Researcher: The target is a SchA/CurD-like domain-containing protein from Actinomycetes: MGNLQRLAIMFRIKPGTEDKVKDLLANYSAPEYVAADGTRMVSTSVFMKGQTVVRMIEIDGNVPALMAHLSQDPNIQHVELELDKYVVEEDRRDASTPEGAREFFFRMGMEHVTTRRAPAGATA

The starting design, our first parent sequence, is a 64-residue minibinder: NSKELEKLTEKELAALINRYAELEAEGSPELEKEYKEVFERLRRAMPFGYLNMAHYSIQEAINQ

Where do they meet?

Modeller: The site is mostly helical. The binder's opening loop and helix 1 lie against target A68, H69, Q72 and Q77, while helix 2 covers the region around target P98. The following loop and helix 3 meet a largely hydrophobic surface that includes target L7, M67 and F105. All structures and outcomes here are computed, not measured.

Researcher: Binder Y35, in helix 2, rests on target P98. Is the Y35F variant predicted to bind worse?

Modeller: No, about equally. F35 keeps P98 and also reaches target R102, so the hydroxyl seems dispensable. The parent sequence changes only when a design improves on it, so Y35 stays.

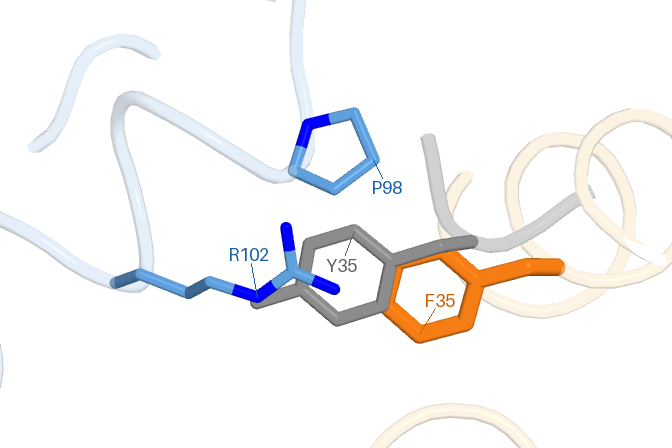
Y35F near target P98 and R102, with the old side chain gray, the new one orange and target residues blue. These views use one predicted model apiece and draw its polar contacts as dashes; the discussion ignores those that don't recur across predictions.

Researcher: Binder Y20, in helix 1, grazes target F105. Is Y20F expected to keep, gain or lose binding?

Modeller: Likely to keep it. F20 has no lasting target contact, and the tyrosine probably contributes little in this design.

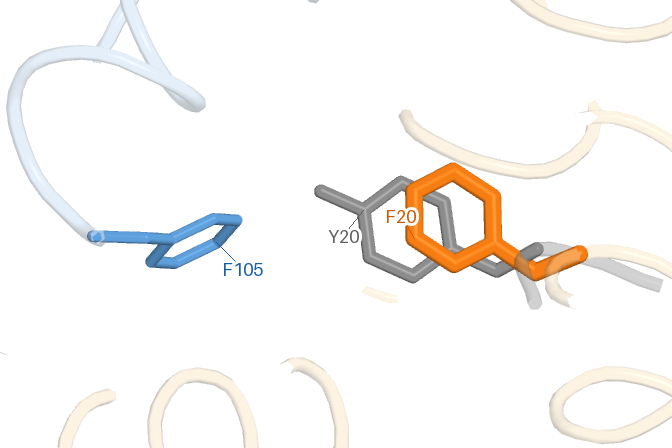
Y20F with target F105.

Researcher: Binder L13, in helix 1, leans on target A68. Does L13H make the modelled association less stable?

Modeller: No, predicted stability is about the same. Histidine still covers A68, which may suffice, although binder E10 loses its hydrogen bond to target H69.

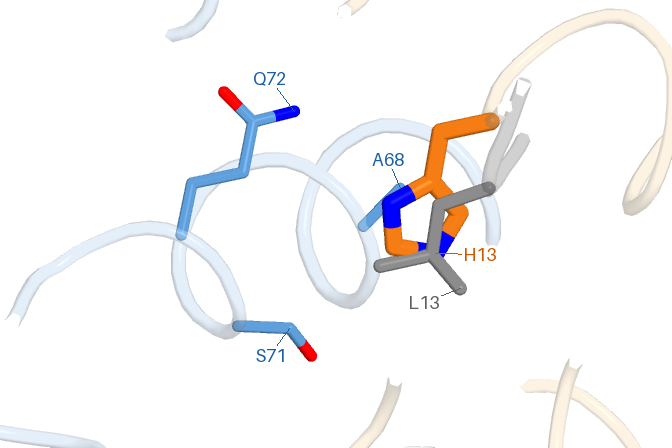
L13H with target A68, S71 and Q72.

Researcher: In binder helix 3, M53 touches target I9 and R55, and Q59 brushes target F106. Is M53L/Q59W expected to enhance or reduce affinity?

Modeller: Expected to do neither. Both new side chains lack steady target contacts, suggesting that the old contacts add little here.

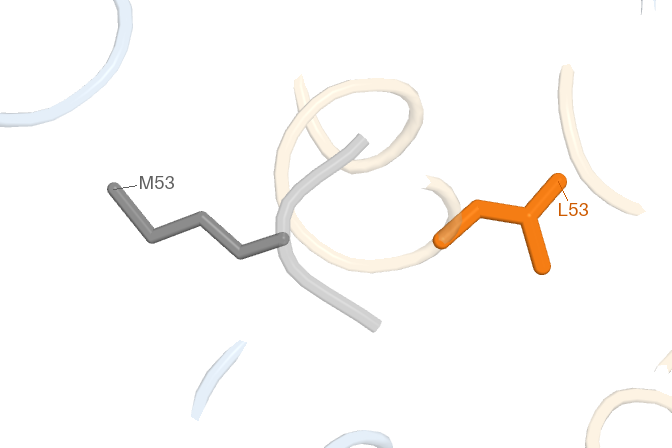
M53L, with the old binder laid onto the new pose and no target residue close enough to draw.

Researcher: Binder L8, in the opening loop, has a backbone hydrogen bond to target Q72, and S57 in helix 3 meets target L7 and V63. Is L8F/S57L predicted to bind worse?

Modeller: No, about equally. F8 keeps the backbone bond, and binder L57 meets target L7, I57 and M67. Contacts gained and lost elsewhere may cancel out.

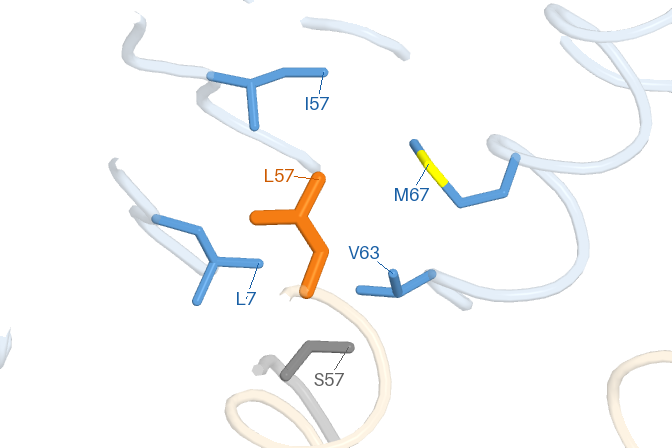
S57L with target L7, I57, V63 and M67.

Researcher: Binder E10, in helix 1, lies against target H69 and hydrogen-bonds to it. Should we expect E10Q to keep, gain or lose binding?

Modeller: Likely to lose binding. The mutation removes a charge while keeping a similar shape, but the predicted pose is too uncertain for contacts to explain the loss.

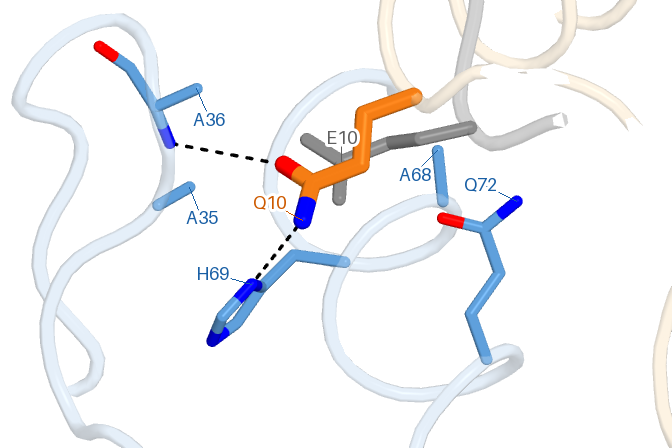
E10Q with target A35, A36, A68, H69 and Q72.

Researcher: Binder L5, in the opening loop, touches target Q77. Does L5F make the modelled association less stable?

Modeller: No, it is predicted to become far more stable. F5 spans target Q77 and L81, while target Q72 gains backbone hydrogen bonds from binder E6 and A45 and contact with binder L13. The larger ring plausibly anchors the loop on hydrophobic surface. This design becomes the parent sequence.

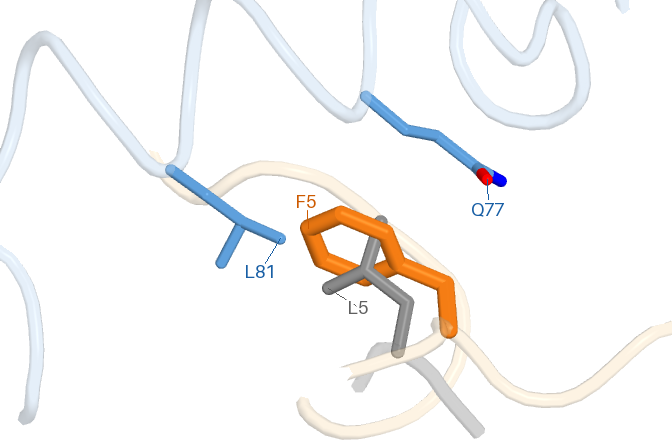
L5F with target Q77 and L81.

Researcher: Binder M46, in the loop before helix 3, lies against target M67 and S71. Is M46L expected to enhance or reduce affinity?

Modeller: Expected to reduce it greatly. L46 trades those contacts for a backbone hydrogen bond to target R93, and binder E6 and A45 lose their bonds to Q72. Branched leucine may fit poorly where flexible methionine lies comfortably.

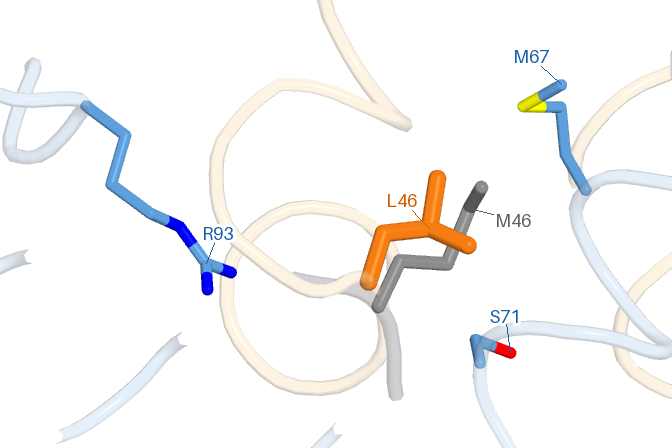
M46L with target M67, S71 and R93.

Researcher: Binder F5 covers target Q77 and L81, and H55 in helix 3 touches target F105. Is F5K/H55T predicted to bind worse?

Modeller: Yes, far worse. Neither replacement holds a steady target contact. Losing the F5 ring probably matters, given its earlier benefit, but the two mutations' shares cannot be separated.

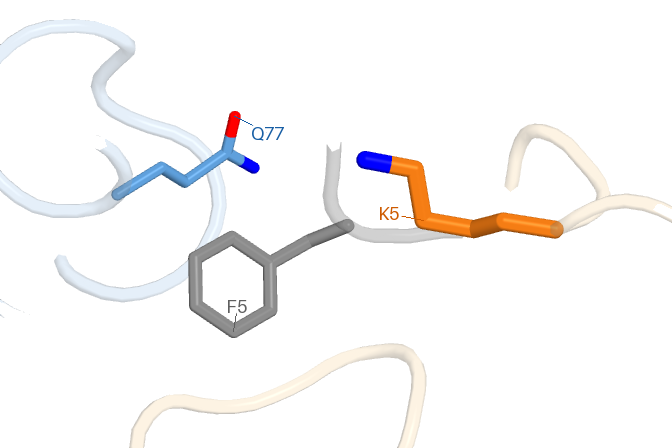
F5K with target Q77, the old binder laid onto the new pose.

Researcher: Binder E40, in helix 2, skims target S96, and M46 meets target M67 and S71. Is E40N/M46N expected to keep, gain or lose binding?

Modeller: Likely to lose a great deal. N40 has no stable contact, N46 hydrogen-bonds to S71 but leaves M67, and the pose shifts, with binder F5 losing target L81. The polar bond apparently cannot offset these losses.

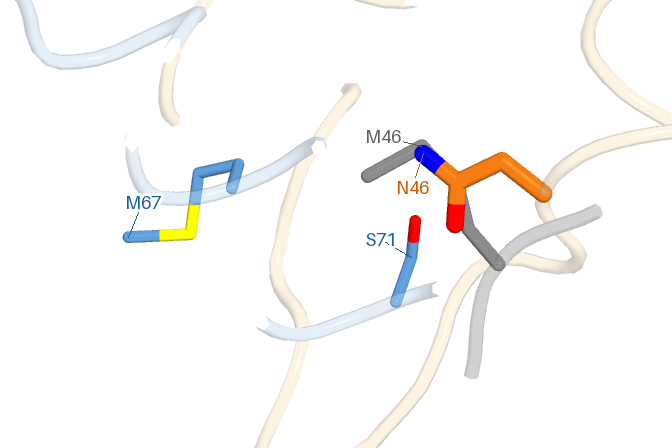
M46N with target M67 and S71.

Researcher: In binder helix 3, N52 touches target I9 and F105, and S57 touches target L7. Does N52M/S57A make the modelled association less stable?

Modeller: No, predicted stability is about the same. M52 meets target F104, F105 and M108, and A57 meets target L7 and V63. Binder F48 and L51 both lose F105, so hydrophobic contact may simply be redistributed.

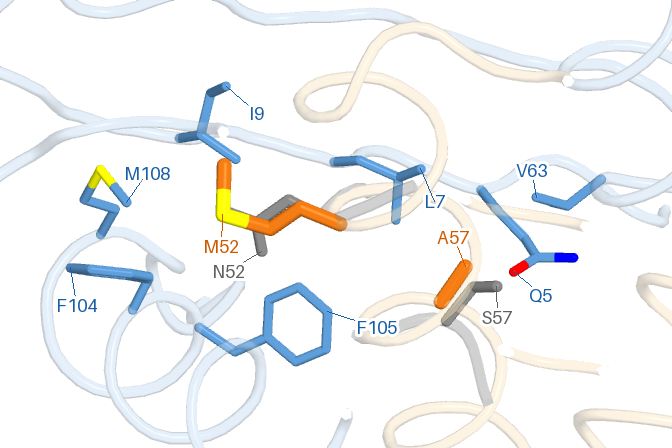
N52M/S57A with target residues including L7, V63, F104, F105 and M108.

Researcher: In the same helix, binder L51 touches target F105, and M53 now sits among target L7, I9, R55, I57 and M67. Is L51H/M53W expected to enhance or reduce affinity?

Modeller: Expected to reduce it sharply. H51 only grazes target A95, while W53 keeps those neighbours except L7. Added polarity at 51, added bulk at 53, or both could be responsible.

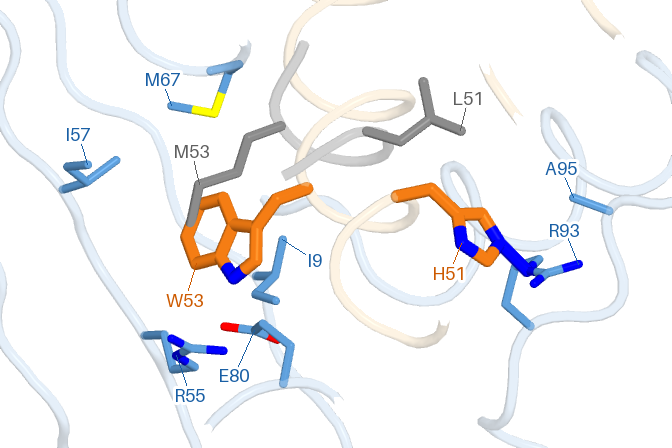
L51H/M53W with target residues including I9, R55, I57, M67 and A95.

Researcher: Binder L13 now rests against target A68 and Q72. Is L13E predicted to bind worse?

Modeller: Yes, worse. E13 keeps A68 and hydrogen-bonds to target S71 and Q72, but the pose shifts and binder E6 and A45 lose their bonds to Q72. Since histidine is tolerated in the starting design, the cost may come from partly burying a negative charge.

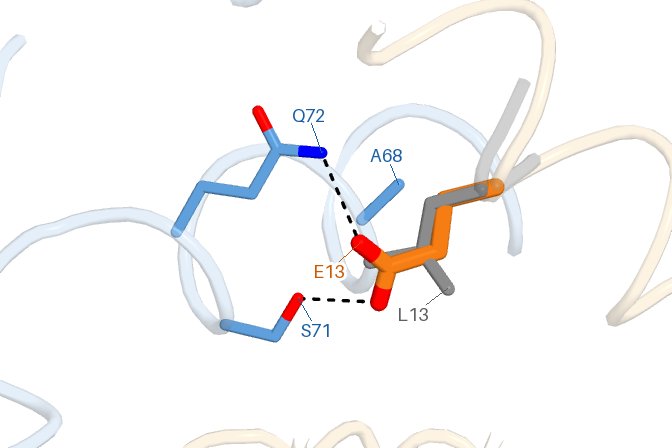
L13E with target A68, S71 and Q72.

Researcher: In the binder's opening loop, K7 brushes target Q72 and L8 bonds to it through the backbone. Should we expect K7L/L8Q to keep, gain or lose binding?

Modeller: Likely to lose binding. Binder L7 finds no steady partner, and Q8 only skims Q72. Side chains may shape this loop even where its backbone does the bonding.

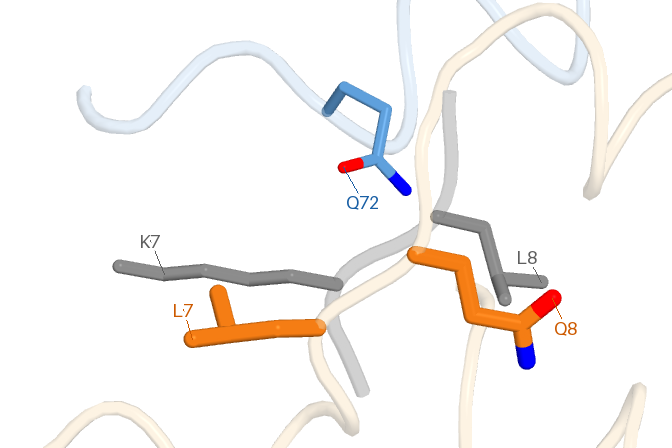
K7L/L8Q with target Q72.

Researcher: Returning to binder M46, against target M67 and S71, does M46V make the modelled association less stable?

Modeller: Yes, it is predicted to become less stable. V46 retains S71 but loses M67, as leucine and asparagine do. That shared loss suggests methionine's reach matters.

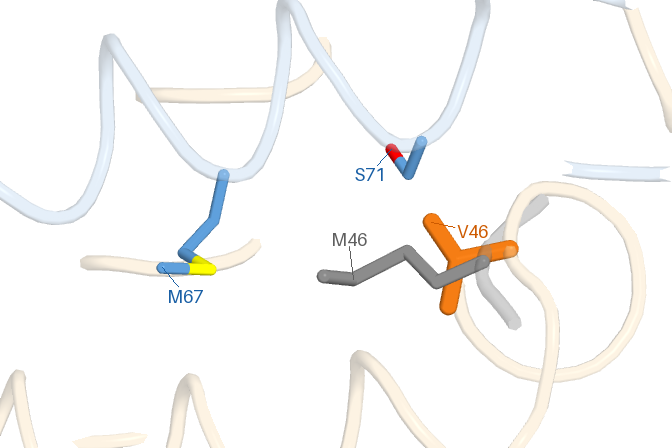
M46V with target M67 and S71.

Researcher: Binder L13 contacts target A68 and Q72, and A45 in helix 2 has a backbone hydrogen bond to Q72. Is L13V/A45L expected to enhance or reduce affinity?

Modeller: Expected to reduce it greatly. Both positions keep their contacts, though binder E6 loses target Q72 and binder F48 loses target F105. The contacts do not readily explain so large a drop.

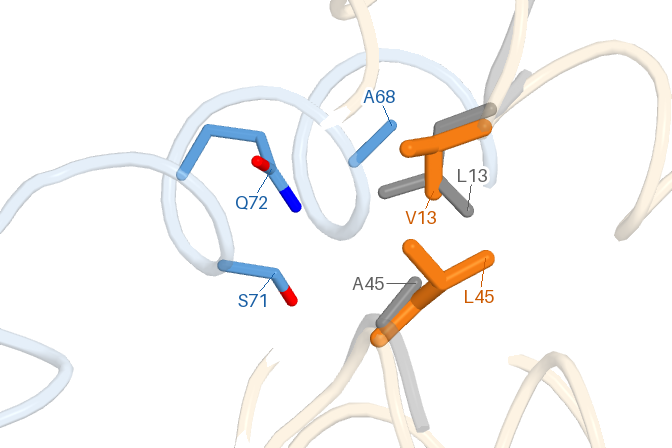
L13V/A45L with target A68, S71 and Q72.

Researcher: Binder E10 now hydrogen-bonds to target H69 and the backbone of target A36, while R43 in helix 2 forms a salt bridge with target D94. Is E10D/R43P predicted to bind worse?

Modeller: Yes, far worse. D10 only brushes target A68, H69 and Q72, and P43 touches target R93 with no salt bridge. Aspartate may be too short, and proline may disturb the helix.

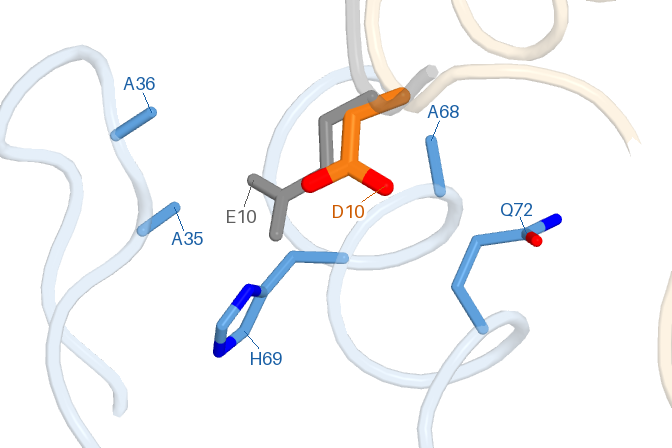
E10D with target A35, A36, A68, H69 and Q72.

Researcher: Binder A14, in helix 1, just reaches target P64, A65 and A68, and H55 touches target F105. Is A14M/H55V expected to keep, gain or lose binding?

Modeller: Likely to gain binding. M14 settles against A65 and A68, and V55 meets target R102. The small target alanines plausibly leave room for a longer nonpolar side chain, though either mutation could supply the gain. Both enter the parent sequence.

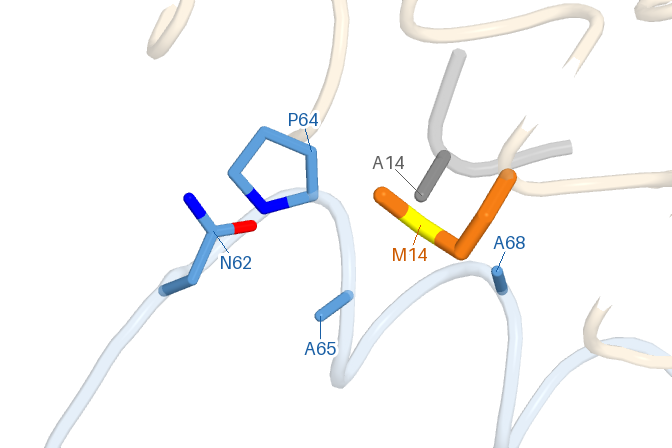
A14M with target N62, P64, A65 and A68.

Researcher: Binder E10 still hydrogen-bonds to target A36 and H69, and S57 now touches target V63 and P64. Does E10F/S57A make the modelled association less stable?

Modeller: No, it is predicted to become more stable. F10 spreads across target A35, A36, D37, A65, A68 and H69, while A57 keeps serine's neighbours. Broad ring contact may outweigh the lost hydrogen bonds, but neither mutation appears alone. Both are carried forward.

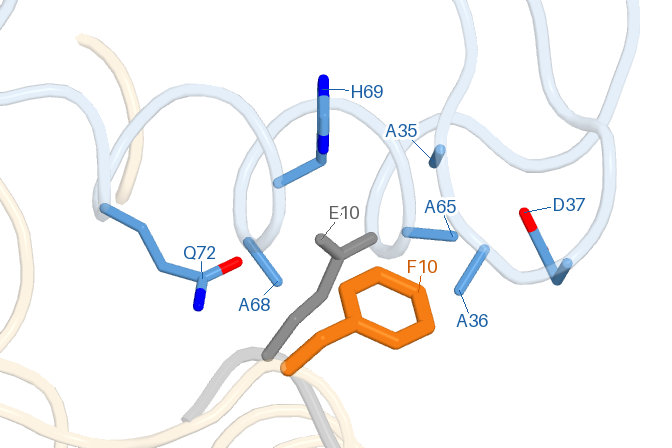
E10F with target A35, A36, D37, A65, A68, H69 and Q72.

Researcher: Which design is best overall?

Modeller: L5F/E10F/A14M/H55V/S57A, which has a confidently modelled interface and is predicted to bind far better than the start. Its sequence is: NSKEFEKLTFKELMALINRYAELEAEGSPELEKEYKEVFERLRRAMPFGYLNMAVYAIQEAINQ

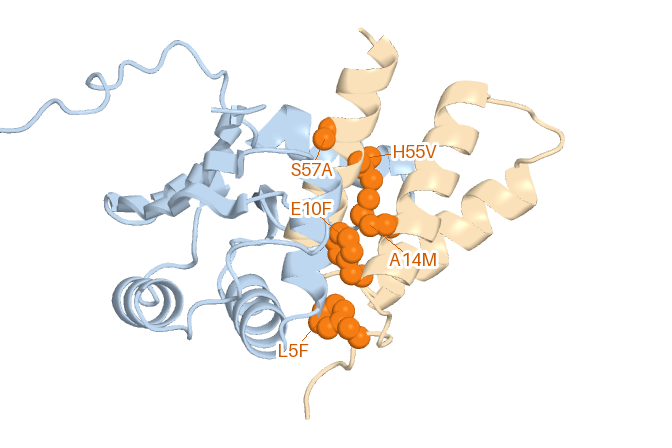
The final complex, with the target pale blue, the binder pale orange and side chains that differ from the start as orange spheres.

Researcher: What does this target want from a binder?

Modeller: Most clearly, the predictions favor phenylalanine at binder position 5, against target Q77 and L81. They also favor F10, between target H69 and the A35 to D37 loop, and M14, beside target A65, though these come paired with A57 and V55 respectively.

They favor keeping long, unbranched M46 against target M67 and S71, an uncharged residue such as leucine at binder position 13, and an opening loop whose backbone reaches target Q72. Binder F48, Y50, M53 and Y56 supply largely hydrophobic contact along helix 3, while the hydroxyls of binder Y20 and Y35 appear optional.

The mutations to avoid are leucine or valine at 46, glutamate at 13 and glutamine at 10. Lysine at 5, aspartate at 10 and proline at 43 are also suspect, though each appears only in a pair. Overall, the predictions favor well-fitted nonpolar contact over new side-chain hydrogen bonds that come with a shifted pose.